Minibinder substitutions against a CENP-V/GFA domain protein

The starting design was a 75-residue minibinder that lay with its second helix along a CENP-V/GFA domain-containing protein from Alphaproteobacteria. All structures and binding effects described here were computed, and none was measured.

Target sequence: MKIEGGCYCKGVRYRAEGEPIMRAECYCRECQYITGGGNLMMIAMPSSGFEITKGAVKDYKRADLPNGVTRQFCPECGTHLFTRAPGFDIAVIIKLGTLDDLSLYGKADSANYVCDAQPYHRLPDDMPRFQKWMHD

Starting design: GREMRRLKQEASRMYDILMANPDDDVQIKAVILYTRANQVAFDASKQGASPALIAAQRSIIGEMKQVLADWKARQ

Computed backbone of the complex, before any changes:
């Protein structure tokens, strides 16, 4: 699979090539903050096939979480593009909305962190749900 | 029921073993195979654990074991 994408202002561009590792929905509180109360839809691609082709991202990592993720976003328009998880260096986690061709996403494999879901969320009925990340 | 639950637990144990391996290819394959195992268990929870779903789950577990065996052979 070949994915190309970027931020809303087009100042950051990327490509990702390889077999998708997984597709996921996440309902954790941090994802609610970055989406404005929604879920986060993501595709994990091999890091070995990933390249930023234009511009640069800004990193954010919570200083109070030594094992927390690094969130990468466009410094100009604020679009969140990538997440880097400690101990998961084999993958770049790409935010669905940044893909040029959204049809490449298809369907998520699982819904994760449903323990944080709010009453207004509509959890999917057609995939496995996990209280936390791929584990209950 | 009981057989599918046992197989899902076995897939989960294999996933943990494979993710503890430092080899990138092993970890990638572990995530892919465990994702398929979760889907098979989900399908069984909705439509019943048919012989076809049981066989599919056993095949996935066999593939996970083969990933580990192939890595060991390369050492």
């Amino acid at each position: 699979m070949k994915i190309e994408g970027g931020c809303y202002c087009k100042g950051v561009r990327y490509r990702a090539e390889g077999e998708p590792i997984m597709r996921a929905e996440c309902y954790c509180r941090e994802c609610q903050y970055i989406t404005g109360g929604g879920n986060l839809m993501m595709i994990a691609m091999p890091s070995s096939g990933f390249e930023i082709t234009k511009g640069a991202v800004k990193d954010y990592k919570r200083a109070d979480l030594p094992n927390g993720v690094t969130r990468q976003f466009c410094p100009e328009c604020g679009t969140h593009l990538f997440t880097r998880a400690p101990g998961f260096d084999i993958a770049v986690i790409i935010k669905l909305g940044t893909l040029d061709d959204l049809s490449l996403y298809g369907k998520a494999d699982s819904a994760n962190y449903v323990c944080d879901a709010q009453p207004y969320h509509r959890l999917p009925d057609d995939m496995p749900r996990f209280q936390k990340w791929m584990h209950d | 029921g009981r057989e599918m639950r046992r197989l899902k637990q076995e897939a989960s144990r294999m996933y943990d073993i494979l993710m503890a391996n430092p080899d990138d290819d092993v970890q990638i394959k572990a995530v892919i195979l465990y994702t398929r195992a979760n889907q098979v268990a989900f399908d069984a929870s909705k439509q019943g654990a048919s012989p076809a779903l049981i066989a599919a789950q056993r095949s996935i577990i066999g593939e996970m074991k083969q990933v580990l065996a192939d890595w060991k052979a390369r050492q």

Along that helix, the binder's Asp24, Ile28 and Val31 met a largely hydrophobic patch formed by the target's strand residues Ile21 and Met22 and loop residues Phe88 and Ile90. Further on, Tyr34, Thr35 and Asn38 rested against the target's Met134, Asp109 and Phe130 respectively, and Phe42 lay on a target loop comprising Asp126, Met127 and Pro128. From the first helix, Met19 reached the target's Phe88. Each variant was built on the current lead, initially this design, and compared with it.

In our computational screen, Phe42→Leu with Lys46→Tyr was predicted to weaken binding greatly. The binder's Phe42 had covered the target's Asp126 to Pro128, while Lys46 only grazed the target's Asp125. The variant could not be placed reliably, leaving no new contacts to interpret.

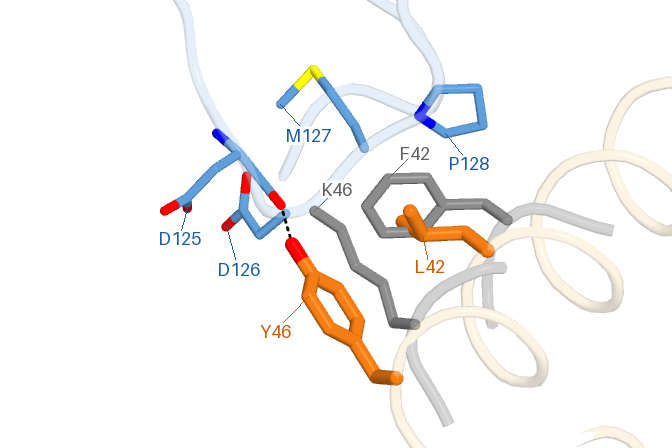
Phe42→Leu and Lys46→Tyr beside the target's Asp125 to Pro128, with old side chains in gray, new ones in orange and target residues in blue. These views use one predicted model apiece and draw its polar contacts as dashes; only those that persist from model to model count as bonds in the text.

Swapping in Tyr15→Trp and Phe42→Ile gave a much weaker predicted binder. Tyr15, on the first helix, had been at the fringe of the target's His135. Again no dependable pose emerged. Both variants so far had replaced the ring at binder position 42 with an aliphatic group, although neither tested that alone.

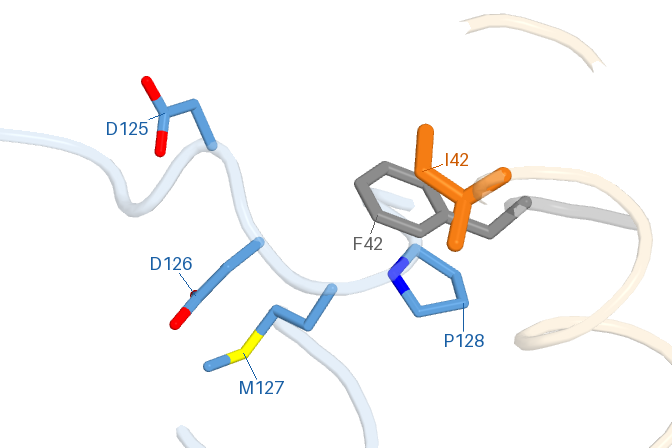
Phe42→Ile beside the target's Asp125 to Pro128.

Against the current lead, Asp24→Phe was predicted to make a better binder. The aspartate had touched only the target's Ile90, whereas the ring lay against both Asp89 and Ile90, and the binder's Gln27 also came to rest on Ile90. Phenylalanine probably covered this nonpolar side chain better, while removing a negative charge from the vicinity of the target's Asp89. This variant became the current lead.

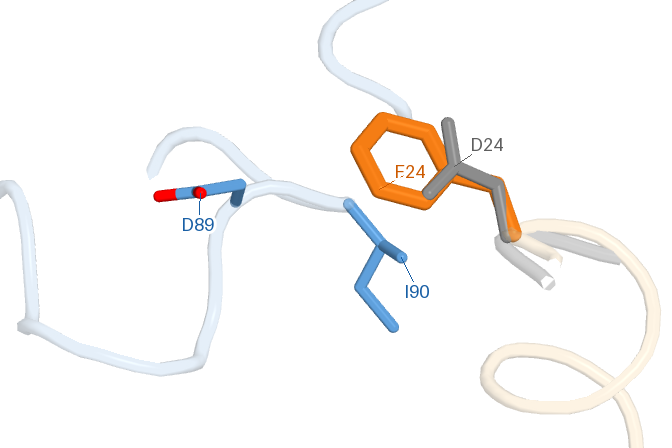
Asp24→Phe with the target's Asp89 and Ile90.

Upon Tyr34→Ile and Phe42→Trp, the complex was expected to form far less readily. In the lead, Tyr34 lay against the target's Met134 and hydrogen-bonded to its backbone; isoleucine lost the bond and hardly reached the residue. Trp42 kept the same target neighbours as phenylalanine. The visible loss was thus at position 34, but the larger ring may also have carried a cost.

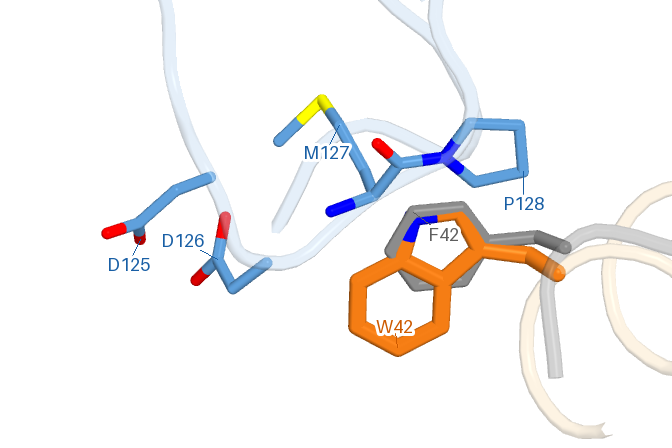
Phe42→Trp beside the target's Asp125 to Pro128.

Phe24→Tyr with Phe42→Tyr was evaluated for its effect on binding, and the prediction was unfavorable. Both rings kept their contacts, and Tyr42 added a hydrogen bond to the backbone of the target's Asp125. The contacts did not explain the decline, though a hydroxyl at an interface can cost more in lost hydration than it recovers.

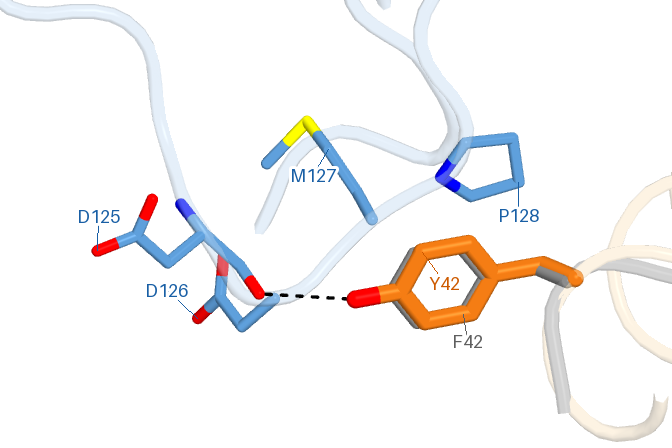
Phe42→Tyr beside the target's Asp125 to Pro128.

In the screen, Phe24→Asp with Phe42→His was predicted to weaken binding substantially. Restoring aspartate gave up the contact with the target's Asp89 and undid the earlier favorable substitution. His42 stayed on its loop and hydrogen-bonded to the backbone of the target's Asp125 and Met127, but these bonds did not rescue the pair.

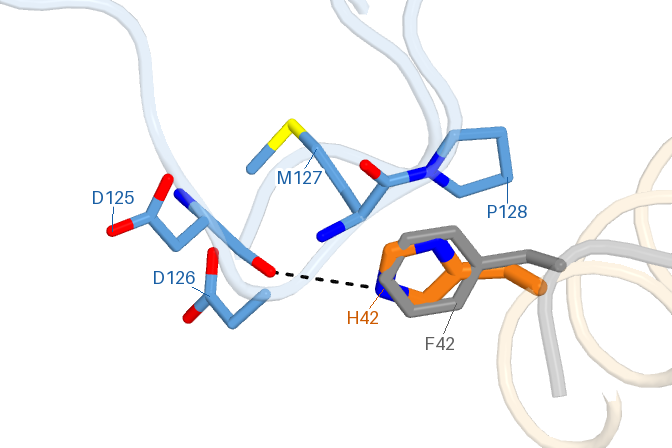
Phe42→His beside the target's Asp125 to Pro128.

With Ile28→Trp and Asn38→Leu swapped in, the binder ended up far weaker in the prediction. Ile28 had sat against the target's Ile21 and Ile90, and Asn38 against its Pro128 and Phe130. No trustworthy pose was found. Tryptophan may have been too bulky for the space by the two isoleucines, but its effect could not be separated from that of the leucine.

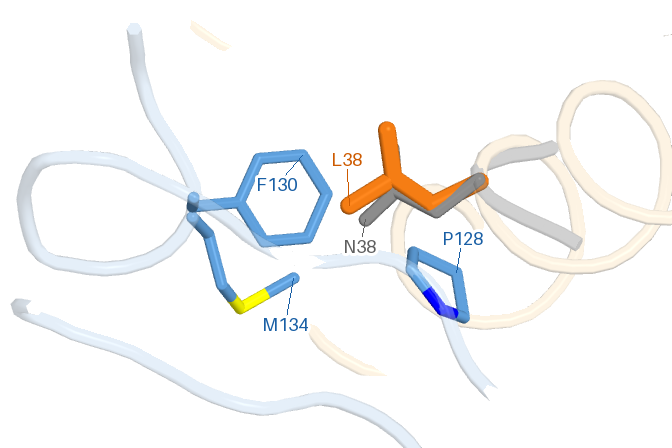
Asn38→Leu with the target's Pro128, Phe130 and Met134.

Compared with the current lead, Phe42→His alone was predicted to leave a poorer binder. Histidine retained the contacts with the target's Asp126 to Pro128 and gained a hydrogen bond to the backbone of Asp125. A smaller, more polar ring apparently suited this surface less well, even with the bond. The decline was milder than when Phe24→Asp accompanied it, consistent with a benefit from Phe24.

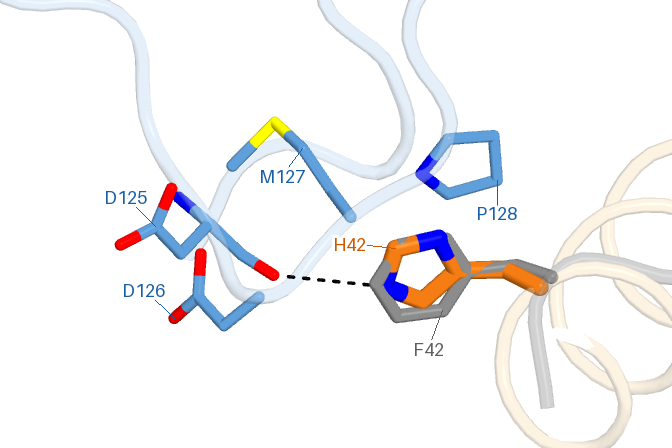
Phe42→His beside the target's Asp125 to Pro128.

After Val31→Pro and Phe42→Leu, the modelled complex formed much less readily. Val31 had occupied the middle of the hydrophobic patch, touching the target's Ile21, Met22 and Phe88, and the variant had no reliable pose. Proline lacks the backbone NH that a helix needs and could have distorted the binding helix, though the ring at position 42 was lost too.

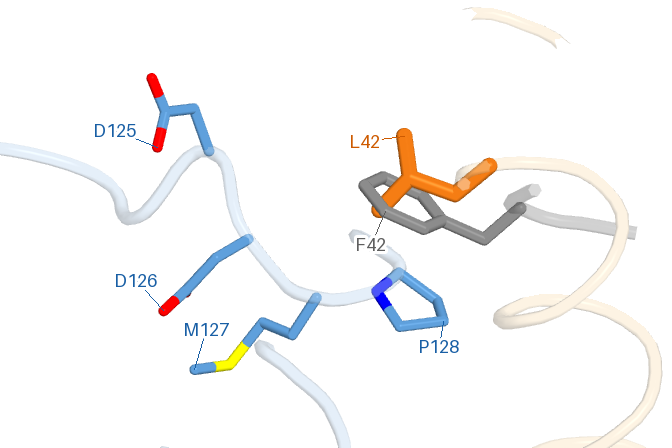
Phe42→Leu beside the target's Asp125 to Pro128.

Met19→Trp was assessed next, and the computed call was unfavorable. Like methionine, tryptophan leaned on the target's Phe88, but the binder's Val31 lost its own contact with that residue. The rigid indole may have disturbed the packing around Phe88 without finding another partner.

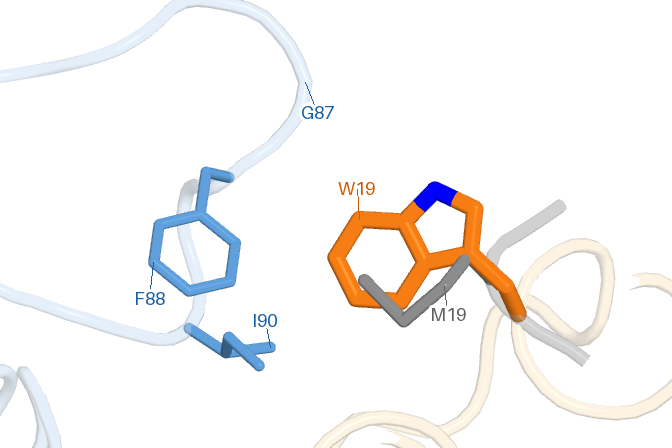
Met19→Trp with the target's Gly87, Phe88 and Ile90.

Our screen predicted that Tyr34→Phe with Thr35→Arg would weaken binding. Phe34 still touched the target's Met134 but had no hydroxyl to bond with its backbone. Where threonine had simply rested on the target's Asp109, Arg35 formed a salt bridge with it, reached Ile21 and Met22, and hydrogen-bonded to the Ile21 backbone. The lost hydroxyl, or a charge placed against nonpolar residues, may have outweighed these additions.

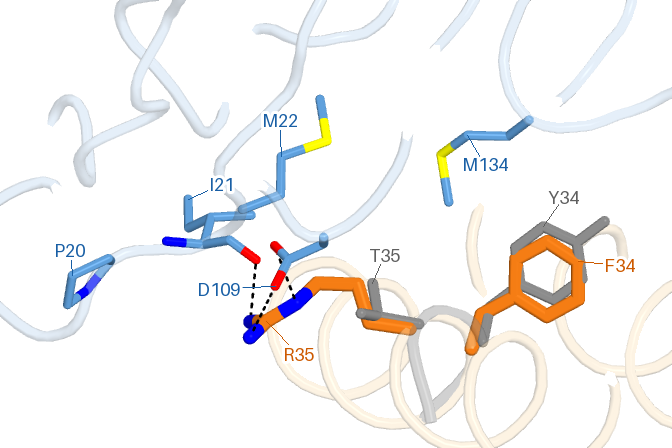
Thr35→Arg and Tyr34→Phe with the target's Ile21, Met22, Asp109 and Met134.

Swapping in Phe42→Leu by itself produced a much weaker predicted binder. Leucine touched the target's Asp126 and Met127 but no longer Pro128. The binder's Lys46 gained a hydrogen bond to the backbone of the target's Asp125, while further away Gln27 and Val31 lost touch with the target's Ile90 and Phe88. Aromatic rings stack well on proline, and this one plausibly helped seat the whole helix. Its loss could have sufficed to explain both earlier variants carrying Leu42.

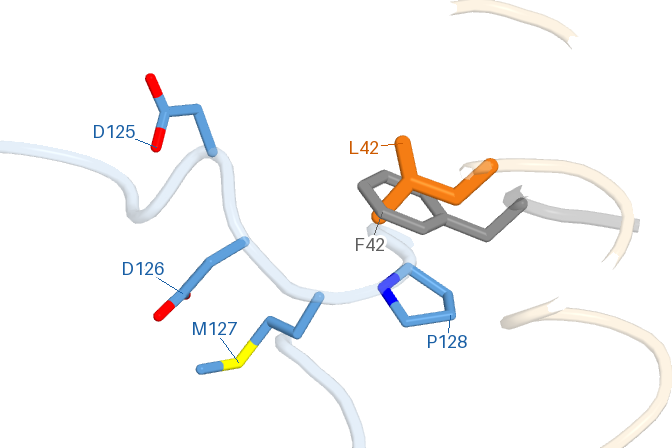
Phe42→Leu beside the target's Asp125 to Pro128.

Relative to the current lead, Thr35→Val with Gln39→Arg was predicted to give a better binder. Valine, shaped like threonine but nonpolar, kept the contact with the target's Asp109. Gln39 had only brushed the target's Pro128, whereas arginine hydrogen-bonded to the backbone of Asp126, despite approaching the positive charge of the target's Lys107. Either the new bond or the more hydrophobic side chain could have helped. Both substitutions were carried forward.

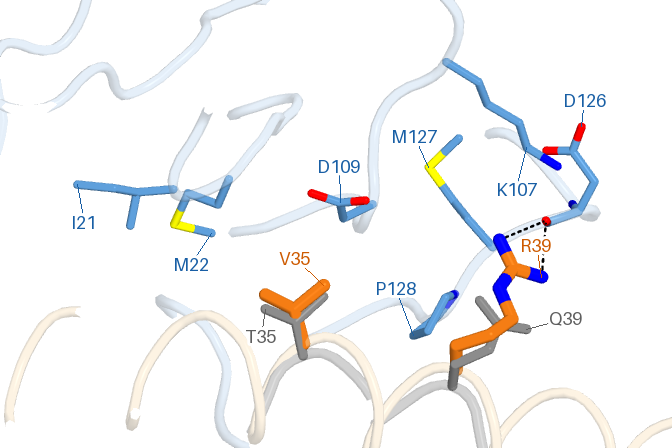
Thr35→Val and Gln39→Arg with the target's Lys107, Asp109 and Asp126 to Pro128.

Upon Met19→Arg and Ile32→Arg, the complex was predicted to form more readily. Arg19 preserved the packing against the target's Phe88 and added a hydrogen bond to the Gly87 backbone. Ile32 had scarcely reached the target's Glu19 and Ile21; Arg32 lay against both, formed a salt bridge with Glu19 and bonded to the backbone of Glu19 and Pro20. The binder's Tyr15 also settled onto the target's His135. Arginine probably suited these edges because its stem can pack while its tip reaches exposed oxygens. The pair entered the current lead together, their separate contributions unknown.

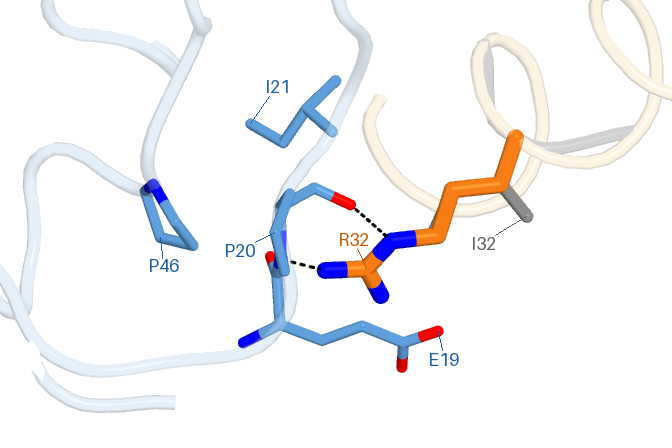
Ile32→Arg with the target's Glu19, Pro20, Ile21 and Pro46.

Phe24→Asn with Ile28→Leu was evaluated, and the predicted effect on binding was unfavorable. Leu28 kept isoleucine's partners, the target's Ile21 and Ile90, but Asn24 retained only Ile90. The binder's Tyr15 and Gln27 lost their packing against the target and Arg32 lost its bond to the target's Pro20, although Tyr34 regained the backbone bond to Met134 that had lapsed in the lead. Asparagine resembled aspartate here, suggesting that the ring at position 24 offered more than removal of a charge, though Leu28 may have contributed.

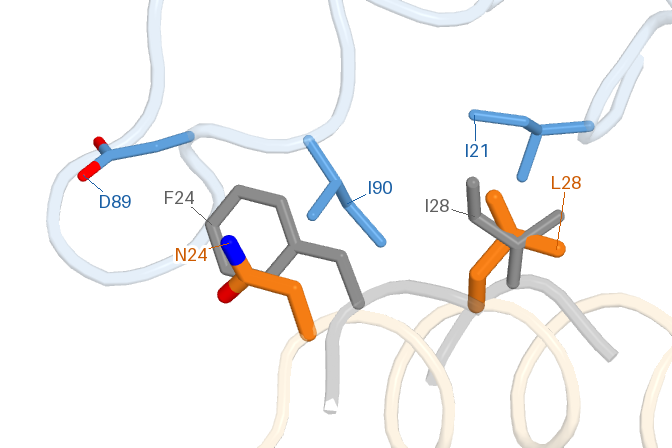
Ile28→Leu and Phe24→Asn with the target's Ile21, Asp89 and Ile90.

In the computational screen, Arg32→Trp with Phe42→Met was predicted to weaken binding severely, and the variant could not be positioned with confidence. Tryptophan could not reproduce arginine's salt bridge with the target's Glu19, and methionine offered no ring to the target's Pro128. Either loss, or both, could have been responsible.

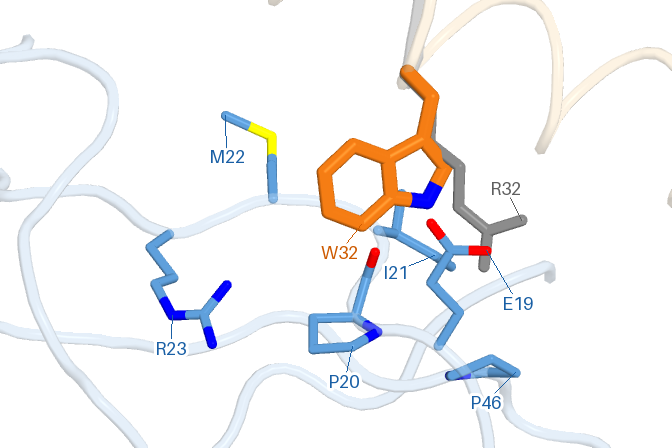
Arg32→Trp, laid onto the earlier design's pose, beside the target's Glu19 to Arg23 and Pro46.

The best design overall carried Met19→Arg, Asp24→Phe, Ile32→Arg, Thr35→Val and Gln39→Arg. It was predicted to bind far better than the starting design, with a confidently modelled interface.

Final design: GREMRRLKQEASRMYDILRANPDFDVQIKAVRLYVRANRVAFDASKQGASPALIAAQRSIIGEMKQVLADWKARQ

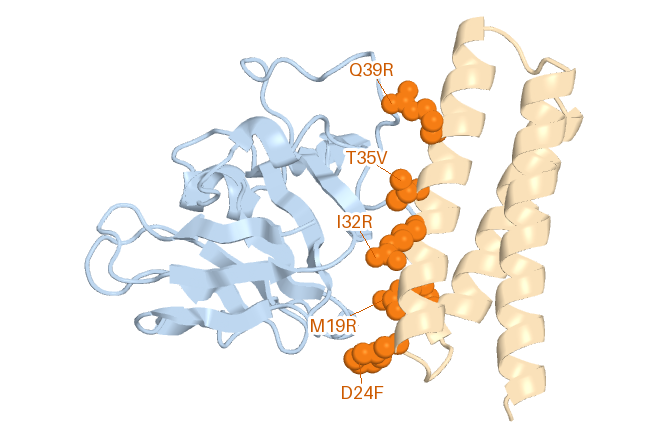
The whole final complex, with the target in pale blue, the binder in pale orange and side chains that differ from the start as orange spheres.

The predictions favored a helix with phenylalanine near each end of its binding face: Phe24 against the target's Asp89 and Ile90, and Phe42 over its Asp126 to Pro128. Between them, the best design kept compact hydrophobic residues, Ile28 and Val31, on the target's Ile21, Met22, Phe88 and Ile90 patch, with Val35 by Asp109, Tyr34 on Met134 and Asn38 on Phe130. At the edges, the predictions favored arginines at binder positions 19, 32 and 39, reaching target backbone and, from position 32, the charge of the target's Glu19, although these were tested only in pairs.

The clearest things to avoid were leucine or histidine at binder position 42, aspartate at 24 and tryptophan at 19. Every other replacement of Phe42 also fared worse, as did tryptophan at 28 or 32, proline at 31, arginine at 35 and replacements of Tyr34, but always alongside a second substitution. Added hydrogen bonds did not by themselves improve predicted binding; they appeared most useful when the existing hydrophobic packing was preserved.